Substitutions in an antibody Fv modelled against archaeal ThiS

The starting design was an antibody Fv of 226 residues, modelled with loops from both chains resting on strands and adjoining loops of the archaeal thiamine biosynthesis protein ThiS. Every structure and outcome here was computed, and none was measured.

Target sequence: MIIKAVLSPEKNEKKIELLENSTALDMLKNLDLNPDVMIVIRNEVPIPVDEKLKDKDVLNIIRVVSGG

Starting design: VH: QVQLQQPGAELVQPGTSVRLSCKASGYTFTSNKIHWVKQRPGQGLEWIGEIYAGSGNTNYNEKFKTKATLTVDKSSSTAYMQLSSLTSEDSAVYYCTRSRDSRLYIDYWGQGTLVTVSA VL: DIQMTQSPASLSASVGETVTITCRASGNVYGFVAWYQQKQGKSPQLLVYNSDDLADGVPSRFSGSESGTQYSLKINSLQPEDFGSYYCQHDLDLPYTFGSGTKLELK

Here is the predicted structure of the unmutated complex.
């Protein structure tokens, strides 16, 4: 399956090929991003990292701002 | 209501430049891309390029890379396209369009600006 | 660059007929295809995205489909407001090319 990731703040788009039943965690690992400090947003809603992705999903990825 | 306001027409001379404006309203400008699309009279559509309104990052169709320059002014929620070294081949309607960073496909089109290049 | 070969270039039909417009991508676009309607003298409007998802407010008589590298827009039971031009576009990779268009005219 093919998904697109949009990385903030730069707004760089990446096209990622993943195996069927891949999750947001699999996407983050493919991008070499630490899931503990990232929020994955689909359709303007945060999703958990164990959420299964669908073909043609667009995922916006932002770093969690540290605040106590 | 999403709106993309463009001036209706520009009459320009060959060899000059023109800057087309696209004023956005009804949505968060900096969470969206603006694309520009060319339509010559009686012809189809050509994708020129895109700009992320939040970062200012651009991507161009190679065909237009030396013709068009895309910029944004975040304070006025306005996107601009400058067309340089105008020739008769540049006479067309130019649309600004929007895509959400969350979706990426074009979902809104401006009314278009008719650019006429004549001596 | 991926080209979108759209057919037919023009089509005449009557109100109530069902029509199909096709686009063939020159390379795999994995369903990243949108369809637009442009009425005479107006700007284009989105009908379908991701090959088969209907945009908000678009009547259910419109549908999109995909088969390999071929993408289709079907309009069931044409209405008077459906006449105009239709364009496909892929948005997989740069540049995001459009099909050449199909002019749908009243017979």
């Amino acid at each position: 399956m093919i998904i697109k990731a949009v990385l903030s703040p730069e707004k760089n788009e990446k096209k990622i090929e993943l195996l069927e039943n891949s999750t947001a965690l699999d996407m983050l690992k493919n991008l070499d991003l630490n899931p503990d400090v990232m929020i994955v947003i689909r359709n303007e809603v945060p999703i958990p990292v164990d959420e299964k992705l669908k073909d043609k999903d667009v995922l916006n990825i932002i770093r969690v701002v540290s605040g106590g | 209501q999403v709106q993309l306001q463009q001036p209706g027409a520009e009459l320009v001379q060959p060899g000059t430049s023109v800057r087309l404006s696209c004023k956005a309203s009804g949505y968060t400008f900096t969470s969206n891309k603006i694309h520009w699309v060319k339509q010559r009279p009686g012809q189809g559509l050509e994708w020129i390029g895109e700009i992320y309104a939040g970062s200012g990052n651009t991507n161009y169709n190679e065909k237009f890379k030396t013709k068009a320059t895309l910029t944004v002014d975040k304070s006025s929620s306005t996107a601009y396209m400058q067309l340089s070294s105008l020739t008769s081949e540049d006479s067309a309607v130019y649309y600004c369009t929007r895509s959400r960073d969350s979706r990426l496909y074009i979902d809104y089109w401006g009314q278009g600006t008719l650019v006429t290049v004549s001596a | 660059d991926i080209q979108m070969t759209q057919s037919p270039a023009s089509l005449s039909a009557s109100v109530g007929e069902t029509v199909t417009i096709t686009c063939r991508a020159s390379g795999n676009v994995y369903g990243f295809v949108a369809w637009y309607q442009q009425k005479q003298g107006k700007s284009p409007q989105l009908l379908v995205y991701n090959s088969d998802d209907l945009a908000d407010g678009v009547p259910s008589r419109f549908s999109g489909s995909e088969s390999g590298t071929q993408y289709s827009l079907k309009i069931n039971s044409l209405q008077p407001e459906d006449f105009g031009s239709y364009y496909c576009q892929h948005d997989l990779d740069l540049p995001y090319t459009f099909g050449s268009g199909t002019k749908l005219e009243l017979k």

The prefixes H: and L: mark the Fv's heavy and light chains, and unprefixed residues belong to the target. Numbering is sequential along each chain.

In CDR-H3, H:Leu104 lay against Lys4, Val6, Glu13 and Val58, while H:Arg100 and H:Ser102 engaged Glu44 and H:Asp101 paired with Lys11. H:Lys33 and H:Tyr52 met Glu13. The light chain covered Ile2, Lys4, Lys15 and Lys56. Each variant was made from the best design so far, called the working design, and compared with it.

Variant 1. H:S31D replaced a CDR-H1 serine that had no steady contact with the target. The variant ranked better and became the working design. The aspartate made no steady contact either, although H:Ser55 now packed against Glu10. Any benefit was presumably indirect, and the contacts did not establish its cause.

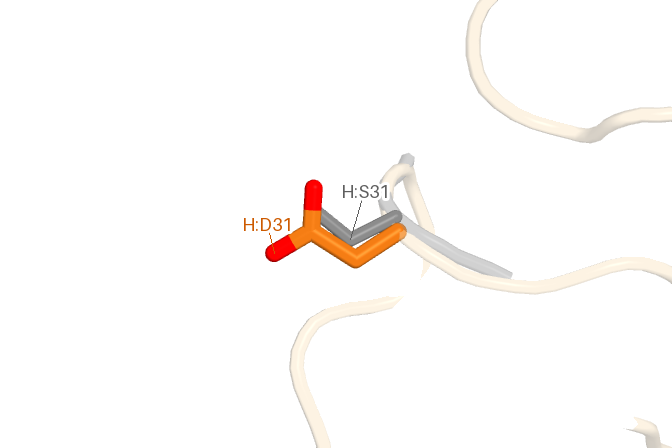
H:S31D, with the old side chain in gray and the new in orange; target residues, blue in these close-ups, are too distant to be drawn here. Dashes in these pictures mark polar contacts in a single prediction; the discussion ignores those that don't recur across predictions.

Variant 2. H:A53P changed a CDR-H2 alanine that lacked any persistent target contact. It ranked far worse, with no reliable placement of the Fv, and was discarded. Proline restricts the backbone and removes an amide hydrogen, so it may have distorted the loop beside H:Tyr52.

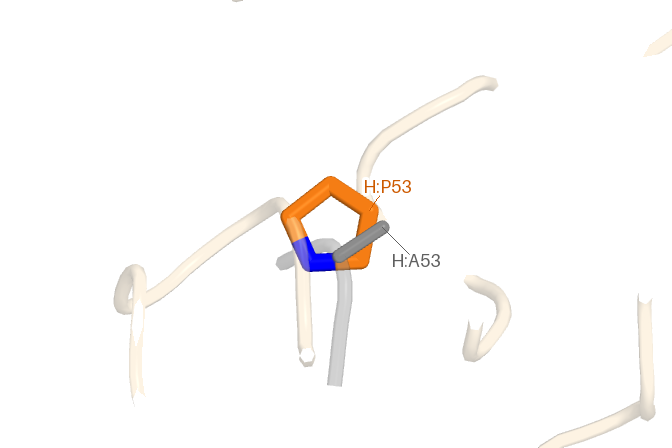
H:A53P, with no target residue near enough to draw.

Variant 3. L:N50D put a negative charge in CDR-L2, where the asparagine had rested against Lys56. The result ranked far worse and was not kept. No trustworthy model of the complex emerged. An acid beside a lysine looks complementary, but it might have been repelled by the target's Asp55 and Asp57, which flank that lysine in sequence.

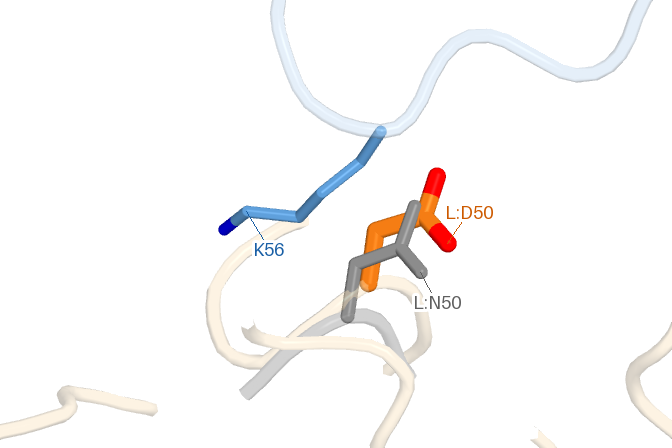
L:N50D beside target Lys56.

Variant 4. L:G31Y added an aromatic ring to CDR-L1 at a glycine that only grazed Lys56. This variant ranked far worse, leaving the working design unchanged. Its position on the target was uncertain. There may have been no room for the ring, or the loop may have needed glycine's backbone freedom.

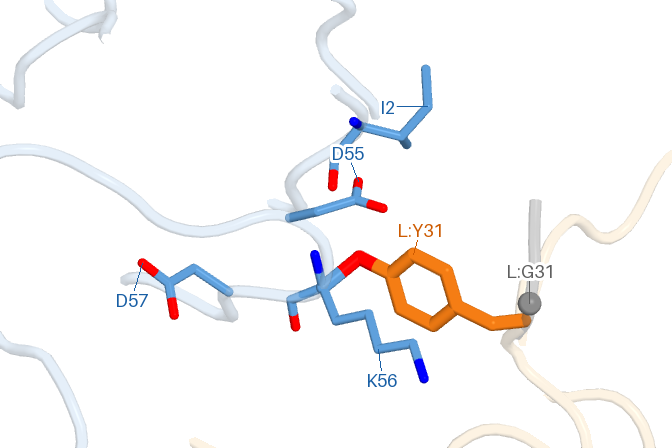
L:G31Y with target Ile2, Asp55, Lys56 and Asp57.

Variant 5. H:Y52H altered the CDR-H2 tyrosine that packed against Lys11 and Glu13 and hydrogen-bonded to the latter. It ranked about the same, and tyrosine was retained. Histidine touched only Lys11. Elsewhere, H:Asp101 stopped packing against Lys11 and H:Ser102 lost its hydrogen bond to Glu44. A smaller ring on Lys11 apparently sufficed.

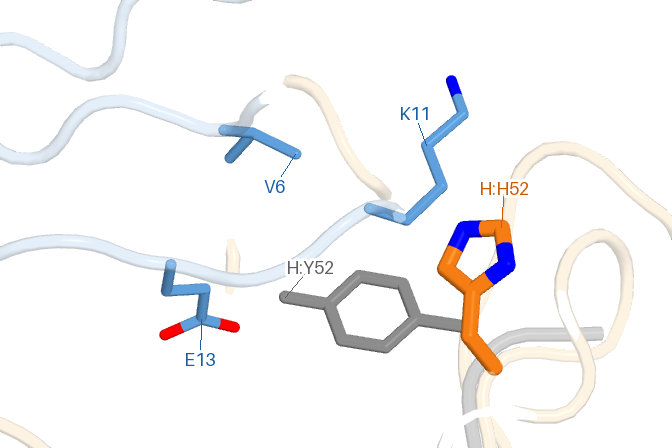
H:Y52H with target Val6, Lys11 and Glu13.

Variant 6. H:Y52D exchanged the same tyrosine, with its contacts to Lys11 and Glu13, for a short acid. The variant ranked worse and was dropped. Aspartate still lay against Lys11 but formed no salt bridge, and H:Asp101 again lost its packing there. Losing the ring and adding negative charge near Glu13 could both have contributed.

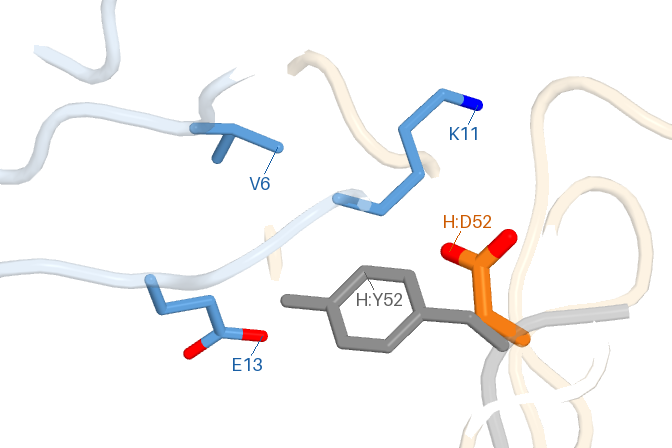
H:Y52D with target Val6, Lys11 and Glu13.

Variant 7. H:L104Y enlarged the CDR-H3 leucine nestled among Lys4, Val6, Glu13 and Val58. Tyrosine ranked far worse, so leucine stayed. The complex could not be modelled with confidence. The valines and the aliphatic stems of the charged residues probably formed a site too tight for a long ring with a polar tip.

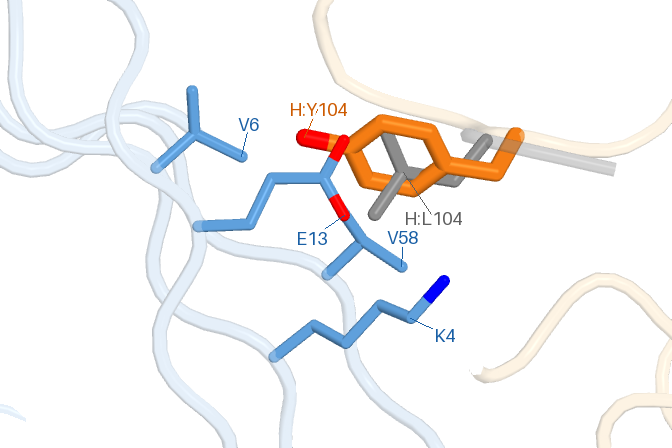
H:L104Y among target Lys4, Val6, Glu13 and Val58.

Variant 8. H:S102Y replaced the CDR-H3 serine that hydrogen-bonded to Glu44. It ranked far worse and was set aside, having yielded no dependable binding geometry. Tyrosine also carries a hydroxyl, but holds it much farther from the backbone, and its ring likely crowded the target surface.

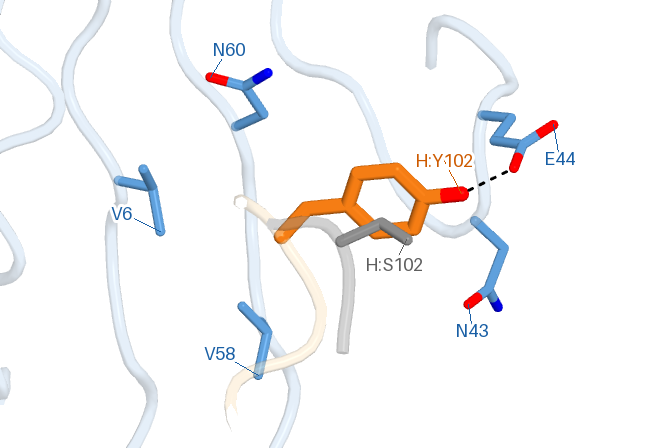
H:S102Y with target Val6, Asn43, Glu44, Val58 and Asn60.

Variant 9. H:E50L removed a CDR-H2 glutamate that sat close to the like-charged Glu13. The substitution ranked worse and was not adopted. Leucine made no lasting target contact, and the salt bridge from H:Lys33 to Glu13 disappeared. H:Tyr52 traded packing on Glu13 for Val6, H:Asn57 gained contact with Lys11, and H:Ser55 lost its hydrogen bond to the Glu10 backbone. Despite the apparent repulsion, the glutamate may have held H:Lys33 in position.

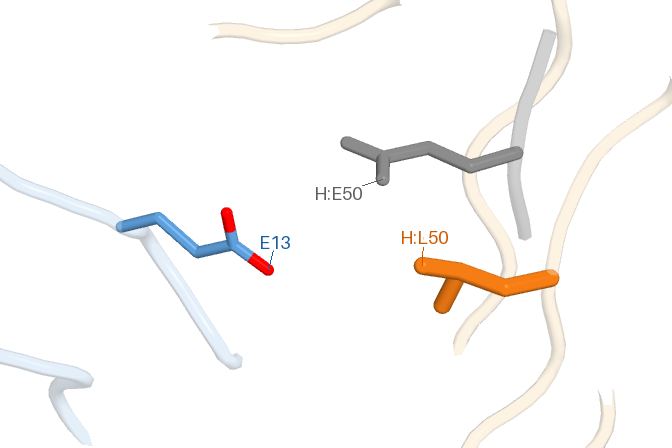
H:E50L near target Glu13.

Variant 10. L:D91E lengthened a CDR-L3 aspartate that made a backbone hydrogen bond to Lys4. The ranking was essentially unchanged, and aspartate remained. Glutamate kept that bond, while H:Tyr52 ceased to pack against Glu13. A contact made through the backbone plausibly cared little which acid was attached.

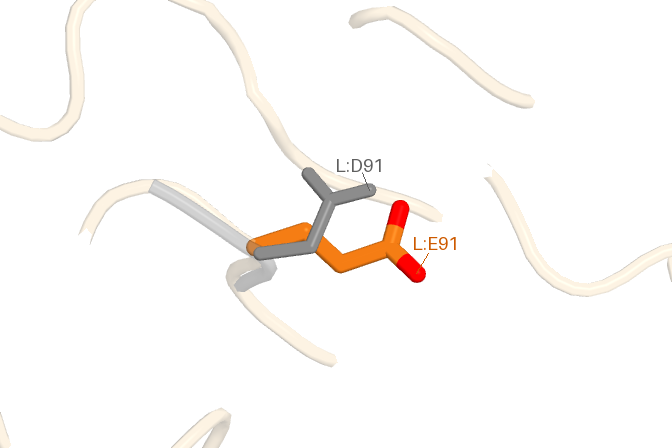
L:D91E, with no target residue within drawing range.

Variant 11. H:S102F put a nonpolar ring in place of the serine hydrogen-bonded to Glu44. This ranked far worse and was abandoned. The Fv found no convincing position on the target. Since rings with and without a hydroxyl fared alike, bulk was the likeliest shared cause.

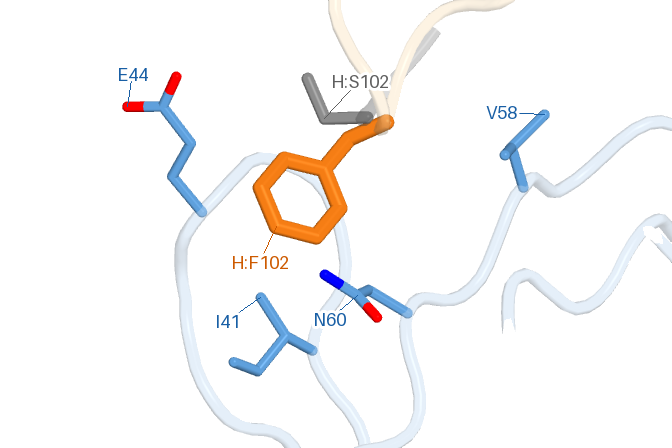
H:S102F with target Ile41, Glu44, Val58 and Asn60.

Variant 12. H:Y52G removed the side chain that had lain against Lys11 and Glu13. Glycine ranked worse, and the working design stood. The position no longer made steady contact with the target. Together with the histidine and aspartate variants, this suggested that a ring against Lys11 was useful.

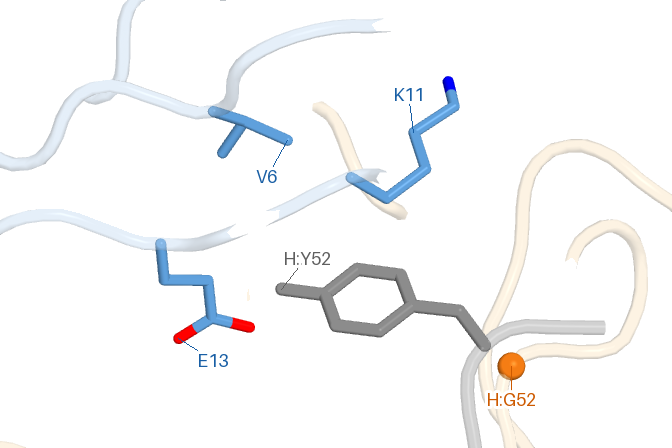
H:Y52G with target Val6, Lys11 and Glu13.

Variant 13. L:Y30W widened the CDR-L1 aromatic residue that packed against Ile2. The variant ranked far worse and went no further. Its modelled arrangement was too uncertain to interpret. Tryptophan should suit isoleucine chemically, so its larger outline or the missing hydroxyl may have been responsible.

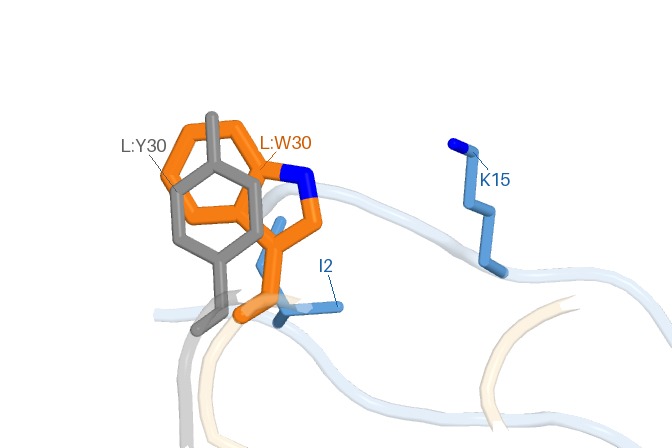
L:Y30W with target Ile2 and Lys15.

Variant 14. H:R100Y replaced the CDR-H3 arginine that formed a salt bridge with Glu44. It ranked far worse, and arginine was kept. No well-defined complex was predicted. Tyrosine offers neither the charge nor the flexible reach of arginine, which suggested that this ion pair helped anchor the loop.

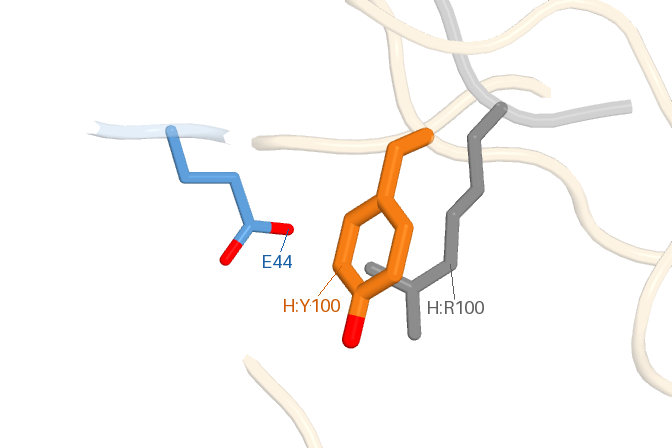
H:R100Y beside target Glu44.

Variant 15. H:Y52F removed only the hydroxyl from the tyrosine that packed against Lys11 and Glu13 and hydrogen-bonded to Glu13. Phenylalanine ranked better and joined H:S31D in the working design. It rested against Lys11 alone, so the Glu13 contacts proved dispensable. Across the variants at this position, rings outranked aspartate and glycine, and the least polar ring did best, perhaps because it suited the aliphatic stem of Lys11.

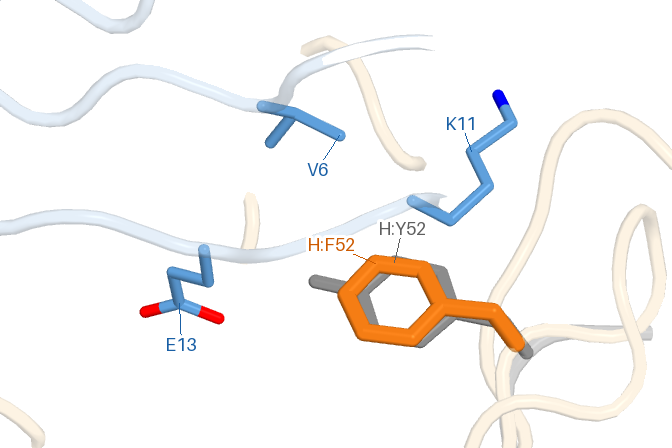
H:Y52F with target Val6, Lys11 and Glu13.

Variant 16. L:L92Y changed a CDR-L3 leucine that packed against Lys15 and made a backbone hydrogen bond to Lys4. The variant ranked better and was carried forward. Tyrosine still lay against Lys15, and its backbone hydrogen bond now went to that residue. L:Asp91 gained a salt bridge with Lys4, whereas L:Asp93 lost its packing on Lys15 and L:Tyr96 its hydrogen bond to Glu13. The ring on the lysine and the new ion pair probably outweighed these losses.

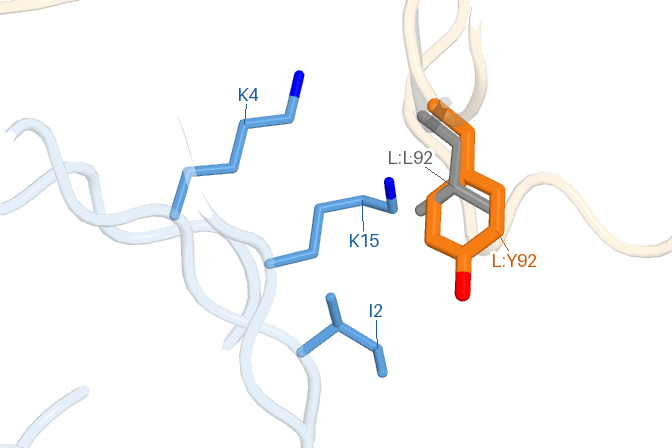
L:L92Y with target Ile2, Lys4 and Lys15.

The best design overall carried H:S31D + H:Y52F + L:L92Y. It ranked far better than the starting design, and its interface was predicted with confidence.

Final design: VH: QVQLQQPGAELVQPGTSVRLSCKASGYTFTDNKIHWVKQRPGQGLEWIGEIFAGSGNTNYNEKFKTKATLTVDKSSSTAYMQLSSLTSEDSAVYYCTRSRDSRLYIDYWGQGTLVTVSA VL: DIQMTQSPASLSASVGETVTITCRASGNVYGFVAWYQQKQGKSPQLLVYNSDDLADGVPSRFSGSESGTQYSLKINSLQPEDFGSYYCQHDYDLPYTFGSGTKLELK

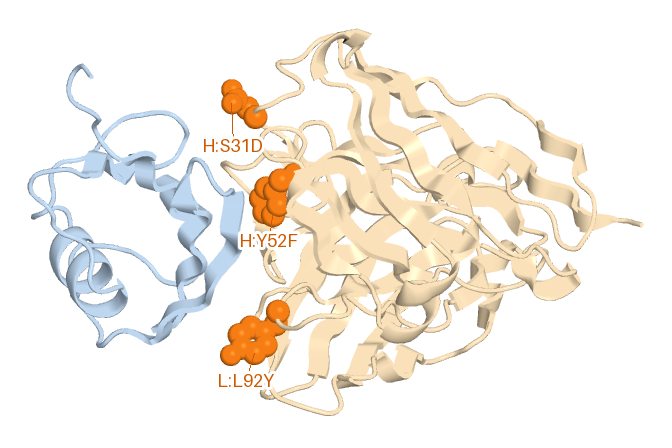
The final complex, with the target in pale blue, the Fv in pale orange and the side chains that differ from the start as orange spheres.

For this target, the predictions favored a close-fitting CDR-H3: leucine at H:104 against Val6 and Val58, with arginine at H:100 and a small serine at H:102 facing Glu44. They favored rings against lysines, namely phenylalanine at H:52 on Lys11 and tyrosine at L:92 on Lys15. Aspartate at H:31 also helped, for unclear reasons.

The final model paired H:Asp101 with Lys11, L:Asp91 with Lys4, L:Asp93 with Lys15 and H:Lys33 with Glu13, the last apparently supported by H:Glu50. L:Tyr30 and L:Phe32 covered Ile2, and a neutral L:Asn50 lay against Lys56.

The predictions disfavored aromatic replacements at H:100, H:102, H:104 and L:31, tryptophan at L:30 and proline at H:53. They also argued against aspartate at L:50 or H:52, glycine at H:52, and exchanging H:Glu50 for leucine to relieve a seeming charge clash.